Researcher: The target is a RelE/ParE family toxin from Chryseobacterium, and the binder is a nanobody covering a surface of strands, neighbouring helices and lysine-bearing loops.

Target sequence: MQERQAVVISEDVLDYLAELSYVLFKNGYFDYFENALNYVDDIYNDIFRYIYIAKRIKVHAKHRDFGDFYFVIKTNRRTAWHIYFIEKDKIYYITKILNNHLETARFLNM

Starting nanobody: QVQLQESGGGLVQAGGSLRLSCAASGTSFRPRDVGWYRQAPGKERELVASIYVAGRTEYADSVKGRFTISRDNAKNTVYLQMNSLKPEDTAVYYCAVEEYSGDYPFEPTYYWGQGTQVTVSS

Here is the predicted structure of the unmutated complex.
């Protein structure tokens, strides 16, 4: 029996990622909207790759509304995306995404 | 806690090659993001190359095309292949990892190796 746990991304995280590409382009981080889309698509695809191989980190009790665990996706040496999840009934649920700096990330991190 | 050990440094003639190794030991054999840094006398430590868990790599402009970073997950070891070496590449080379904790999710602890000397003579 071959089972790889299914991954379900919450609607809140999907909405965040969809908005992120627009915000990054509008604020001038990318000259072309397609480049912002590709950046966000890479993060999205990396969630499905990292969750099986990356070190999972237990979330501190004061942040448990984010999820039970997280892992980190670095897109470059300065940017680290924190991907929060819970595991229930052999399914990973992606519950929150935060990054480690900048006004754009803090703005989206409501 | 992870511990890092660099090896493979030495004295080499300009135009030569060296291969550095960064072996990680500690609690887990899971892949980590690893960076190679170097520090020449009187200069600030600078990033040379990075390899991320997904396999993406990043290089300083000064070494693009000459240096290659790679990973062997079975050995928990990261390599830096340095070709076409120049006297300007003379430095102590360090590997480093970032470790995150649940207590301070946005403030990683950096763990550094002890460094390995690379000297490129004219």
């Amino acid at each position: 029996m071959q089972e790889r746990q299914a991954v379900v991304i919450s609607e809140d995280v999907l909405d965040y990622l969809a908005e992120l590409s627009y915000v990054l382009f509008k604020n001038g981080y990318f000259d072309y909207f397609e480049n912002a889309l590709n950046y966000v698509d890479d993060i999205y695809n990396d969630i499905f790759r990292y969750i099986y191989i990356a070190k999972r980190i237990k979330v501190h009790a004061k942040h448990r509304d984010f999820g039970d665990f997280y892992f980190v996706i670095k897109t470059n040496r300065r940017t680290a995306w924190h991907i929060y999840f819970i595991e229930k009934d052999k399914i990973y649920y992606i519950t929150k995404i935060l990054n480690n700096h900048l006004e754009t990330a803090r703005f989206l991190n409501m | 806690q992870v511990q890092l050990q660099e090896s493979g440094g030495g004295l080499v003639q300009a135009g030569g090659s060296l291969r550095l190794s960064c072996a990680a030991s500690g609690t887990s054999f899971r892949p980590r993001d690893v960076g190679w840094y170097r520090q020449a006398p009187g200069k600030e430590r600078e990033l040379v190359a990075s390899i991320y868990v997904a396999g993406r790599t990043e290089y300083a402009d000064s070494v693009k095309g000459r240096f290659t970073i790679s990973r062997d997950n079975a050995k928990n070891t990261v390599y830096l292949q340095m070709n076409s070496l120049k006297p300007e590449d003379t430095a102590v080379y360090y590997c480093a990892v970032e470790e995150y904790s649940g207590d301070y999710p946005f403030e990683p602890t950096y763990y550094w190796g002890q460094g390995t000397q690379v000297t490129v003579s004219s």

How does it sit?

Modeller: Its CDR1 lies by the target's Lys55, CDR2 runs from the helical Tyr50 to Arg77, and CDR3 covers the strands around Val72 and His82. Numbering is sequential along each chain, not an antibody scheme. All structures and outcomes here are computed, not measured. Each step is compared with the reference, the best design so far.

Researcher: What does P31A/Y52K/R56N/F106H do?

Modeller: It ranks far worse, with no reliable pose. In the reference, the binder's Tyr52 rests on the target's Lys74 and Asn76, its Arg56 pairs with Asp46, and its Phe106 lies against His82 and Leu98. All are disturbed together, so blame cannot be assigned.

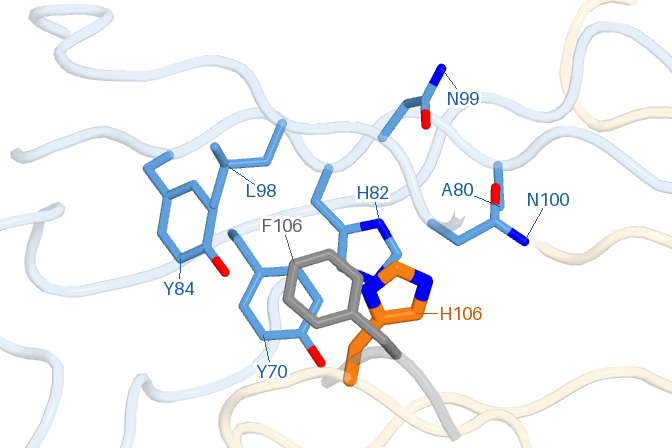
F106H overlaid on the earlier pose near the target's His82 and Leu98, with the old side chain gray, the new orange and target residues blue. These views use one predicted model apiece and draw its polar contacts as dashes; the text follows the consensus of the predictions, so the two can differ.

Researcher: And E99Y/Y100P/G102S, in CDR3?

Modeller: Far worse too, and the placement is uncertain. The binder gives up Glu99's salt bridge to the target's Lys55 and Tyr100's packing on Tyr70, Val72 and His82. Proline may also distort the loop.

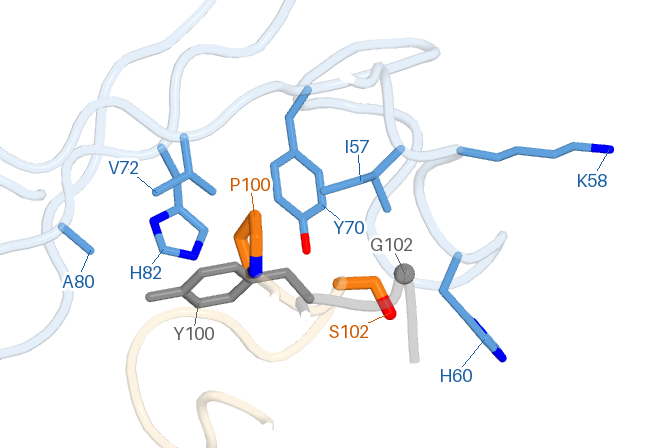
Y100P and G102S overlaid on the earlier pose, near the target's Ile57, Tyr70 and Val72.

Researcher: What about R32Y, in CDR1?

Modeller: It ranks about the same and is not kept. Tyrosine packs against the target's Lys55, where arginine put like charges together. That looks favorable, but contacts lost elsewhere may offset it.

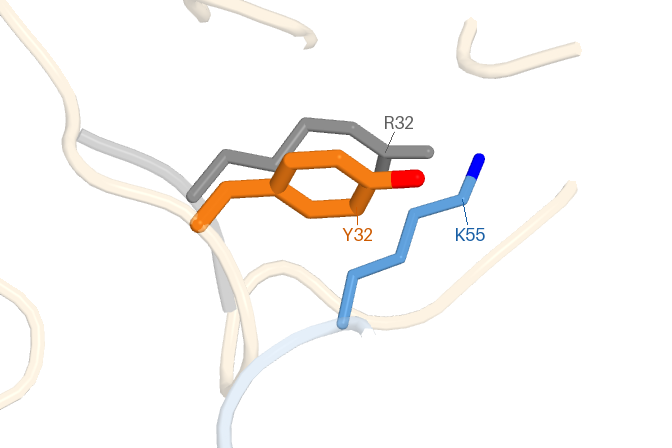
R32Y beside the target's Lys55.

Researcher: Y100M on its own?

Modeller: The design ranks far worse, without a dependable pose. Flexible methionine probably cannot replace a broad ring against the target's Tyr70, Val72 and His82.

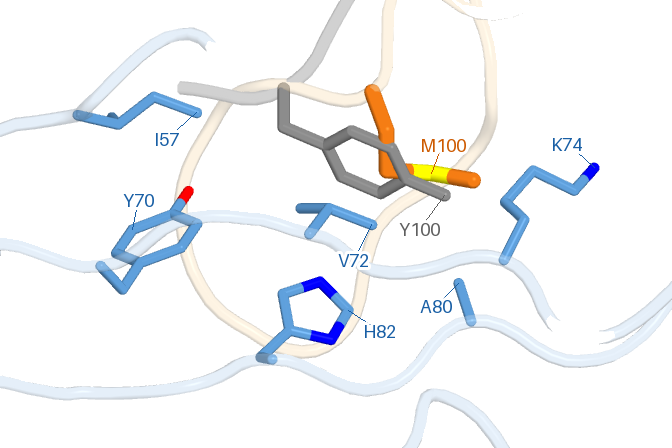
Y100M among the target's Tyr70, Val72 and His82.

Researcher: How does E98P fare?

Modeller: It ranks level with the reference, which stays. This CDR3 position loses its salt bridge to the target's Lys74, while the binder's Pro31 gains contact with Lys55. The bridge seems dispensable, or its loss is compensated.

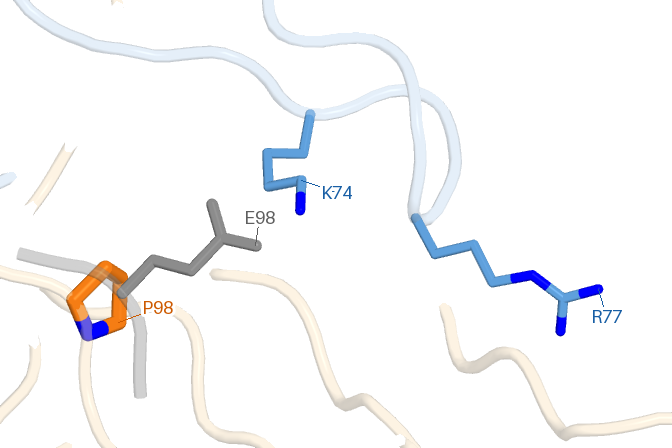
E98P near the target's Lys74 and Arg77.

Researcher: Take Y52G/F106L.

Modeller: That ranks far worse, and no convincing pose emerges. Glycine removes the CDR2 ring that hydrogen-bonds to the backbone of the target's Arg77, and leucine offers His82 and Leu98 less flat surface. Either could be responsible.

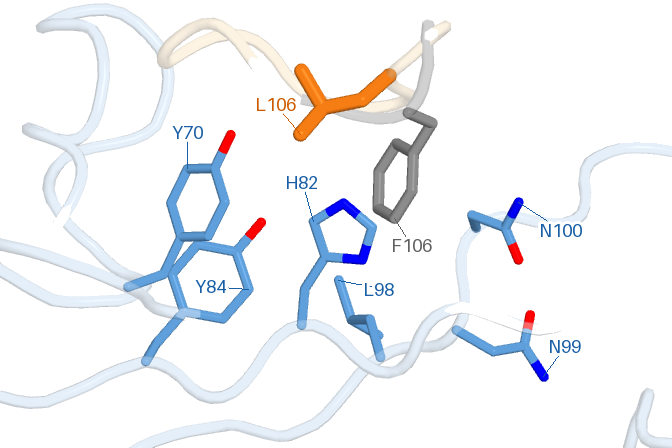
F106L near the target's His82, Leu98 and Asn100.

Researcher: And Y52H/F106Y?

Modeller: Worse, again with an uncertain pose. Both positions remain aromatic, but histidine has less reach toward the target's Arg77, and tyrosine adds a hydroxyl to accommodate near His82. Aromaticity alone appears insufficient for this pair.

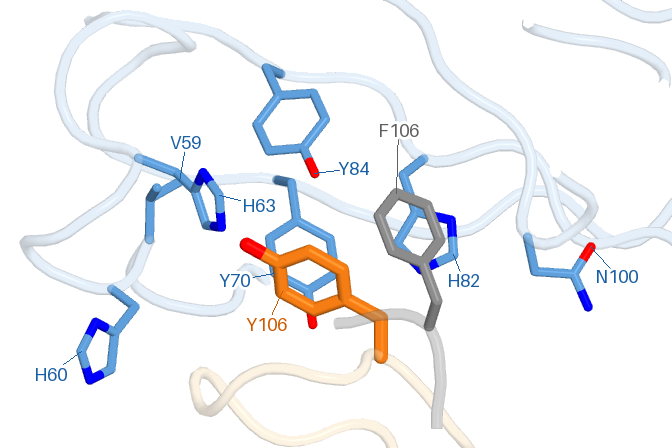
F106Y near the target's Tyr70, His82 and Tyr84.

Researcher: What happens with D103T?

Modeller: It ranks worse and cannot be placed reliably. The binder's Asp103, in CDR3, only grazes the target's His60 and Lys62, so direct contacts explain little. Its charge or its influence on loop shape may matter.

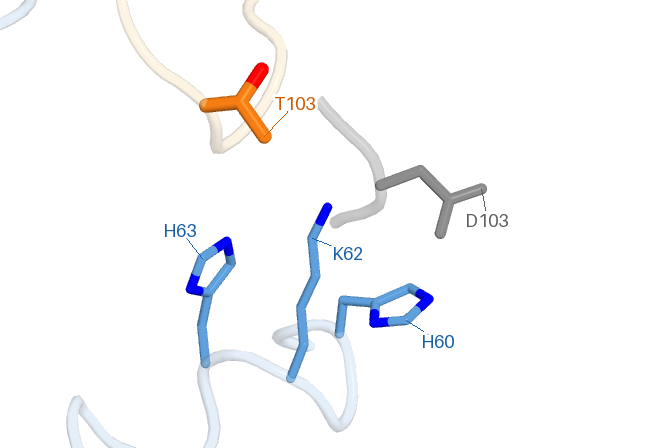
D103T overlaid on the earlier pose, near the target's His60 and Lys62.

Researcher: Next, A54L/Y104R?

Modeller: This ranks better and becomes the reference. The binder's Ala54, in CDR2, touched the target's Tyr50; leucine spreads across Asp46, Arg49 and Tyr50 on that helix. The binder's Arg56 loses its Asp46 salt bridge, but escapes Arg49's like charge and hydrogen-bonds to Thr75's backbone. Position 104 has no lasting contact before or after. Broader packing is a plausible cause, though neither substitution is isolated.

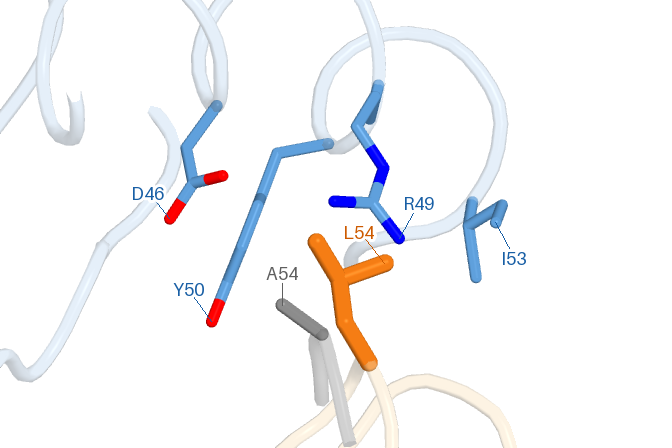
A54L against the target's Asp46, Arg49 and Tyr50.

Researcher: From there, Y52L/Y100W?

Modeller: The pair ranks far worse. Leucine only brushes the target's Lys74, losing tyrosine's hold on Asn76 and Arg77. Tryptophan keeps Ile57, Val72 and His82, trading Tyr70 for Ala80. The contacts point toward position 52 as the likelier problem.

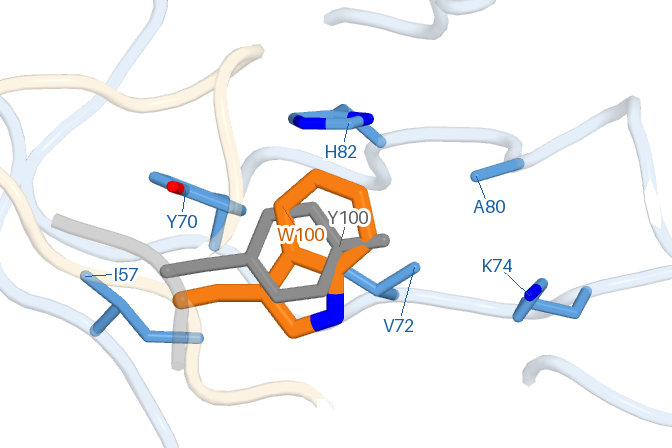
Y100W among the target's Ile57, Val72, Ala80 and His82.

Researcher: What of D103Q?

Modeller: It ranks far worse, leaving the pose unresolved. Like threonine, glutamine removes a negative charge near the target's His60 and Lys62. Two neutral replacements suggest that aspartate matters despite its faint contact.

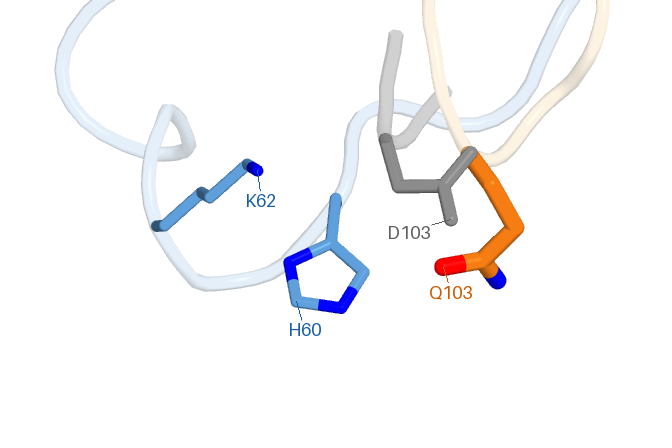
D103Q overlaid on the earlier pose, beside the target's His60 and Lys62.

Researcher: And Y100L?

Modeller: Far worse, with no trustworthy placement. As with methionine, being hydrophobic seems insufficient: the patch formed by the target's Ile57, Tyr70, Val72 and His82 apparently favors a large ring.

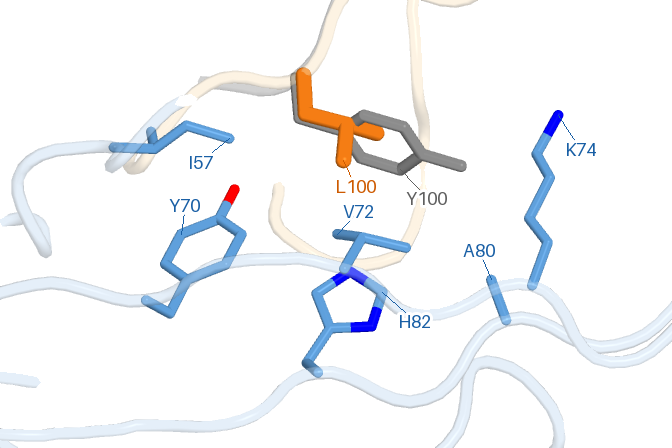
Y100L near the target's Ile57, Tyr70, Val72 and His82.

Researcher: How about F29L/R32Y/Y100W/S101D?

Modeller: The combination ranks better and is carried forward. The binder's Tyr32 replaces a like-charge encounter with packing and a hydrogen bond to the target's Lys55. Trp100 covers Ile57, Val72, Ala80 and His82. Asp101 retains serine's backbone hydrogen bond to the target's Tyr70, and position 29 stays off the interface. No single substitution earns the credit, but tryptophan's acceptance here strengthens the case against Y52L.

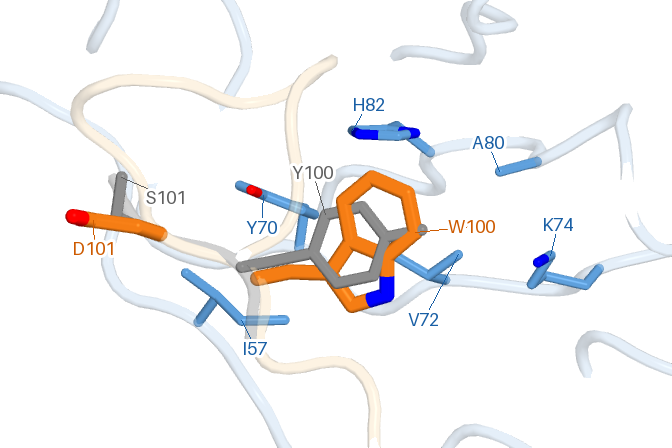
Y100W and S101D near the target's Ile57, Tyr70, Val72 and His82.

Researcher: Then R30I, in CDR1?

Modeller: Better, making it the new reference. Arginine packed against the target's Ile53, whereas isoleucine makes no persistent contact, so contacts do not explain the gain. Removing positive charge near a lysine-bearing loop might help.

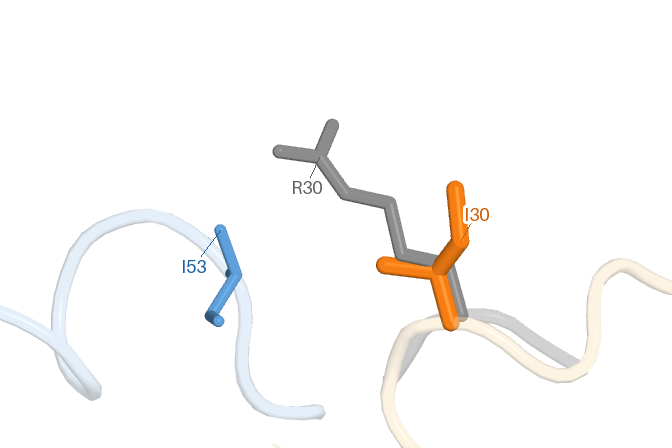
R30I near the target's Ile53.

Researcher: What does L54Y give?

Modeller: A design that ranks far worse. Tyrosine hydrogen-bonds to the backbone of the target's Arg49 and packs on Arg49, Tyr50 and Ile53, but loses leucine's contact with Asp46. The rigid ring may fit this helix poorly despite the new bond.

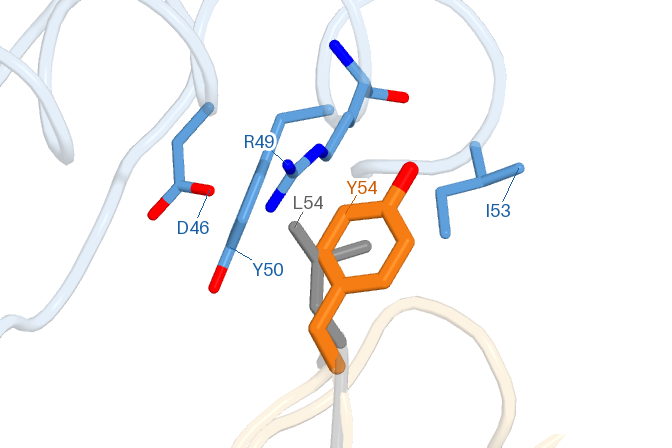
L54Y beside the target's Asp46, Arg49, Tyr50 and Ile53.

Researcher: And Y52T/L54H?

Modeller: This also ranks far worse. Histidine hydrogen-bonds to the target's Asp46, but threonine abandons Lys74, Asn76 and Arg77 and merely skims Tyr50. The binder's Leu47 and Glu58 lose their hold on Arg77 too. That edge seems to loosen, although the two effects cannot be separated.

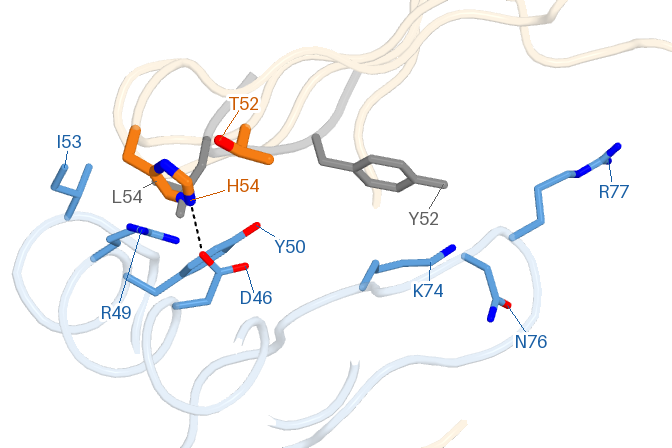
L54H and Y52T near the target's Asp46, Tyr50, Lys74 and Arg77.

Researcher: What about P31A/V53I/Y110R?

Modeller: It ranks better and is kept. The binder's Ile53, in CDR2, retains valine's packing on the target's Tyr50 and Ile53 and also reaches Ala54. The binder's Ala31 touches more lightly than proline did, position 110 stays clear of the target, and Trp100 exchanges His82 for Lys74. Fuller hydrophobic packing may help, but the contributions are entangled.

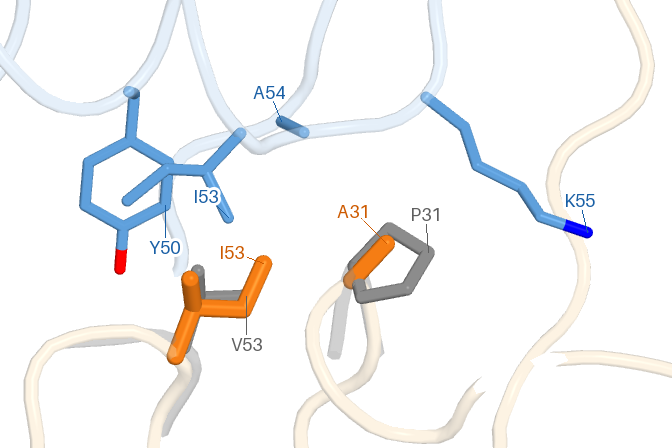
V53I and P31A near the target's Tyr50, Ile53, Ala54 and Lys55.

Researcher: Which design is best overall?

Modeller: That last one, which ranks far better than the start and has a confidently predicted interface. It carries F29L/R30I/P31A/R32Y/V53I/A54L/Y100W/S101D/Y104R/Y110R.

Final nanobody: QVQLQESGGGLVQAGGSLRLSCAASGTSLIAYDVGWYRQAPGKERELVASIYILGRTEYADSVKGRFTISRDNAKNTVYLQMNSLKPEDTAVYYCAVEEWDGDRPFEPTRYWGQGTQVTVSS

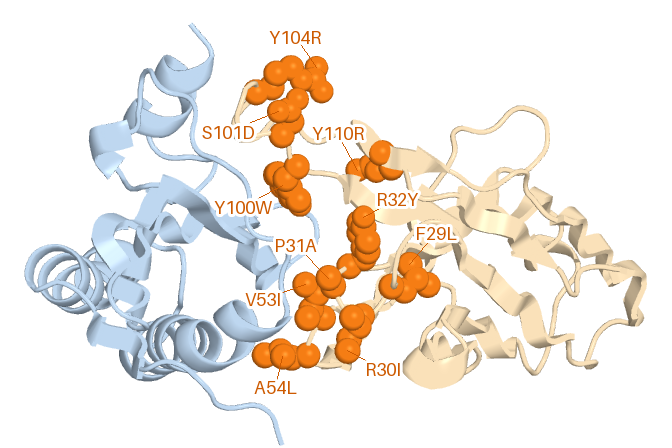
The final complex, with the target pale blue, the binder pale orange and side chains differing from the start as orange spheres.

Researcher: So what does this target want from a binder?

Modeller: The predictions favor aromatic anchors: the binder's Tyr52 against the target's Lys74, Asn76 and Arg77, tyrosine or tryptophan at binder position 100 over Ile57 and Val72, and Phe106 against His82 and Leu98. Tyr52 and Phe106 only change alongside other substitutions, so their case is less direct.

They also favor aliphatic side chains at binder positions 53 and 54 against the target's Tyr50 helix, aspartate at 103 near the target's His60, and isoleucine over arginine at 30. In the best design, the binder's Tyr32 and Glu99 engage the target's Lys55, while Glu98's salt bridge looks more negotiable. The things to avoid are losing the ring at 100, replacing Tyr52, neutralizing Asp103 and putting tyrosine at 54.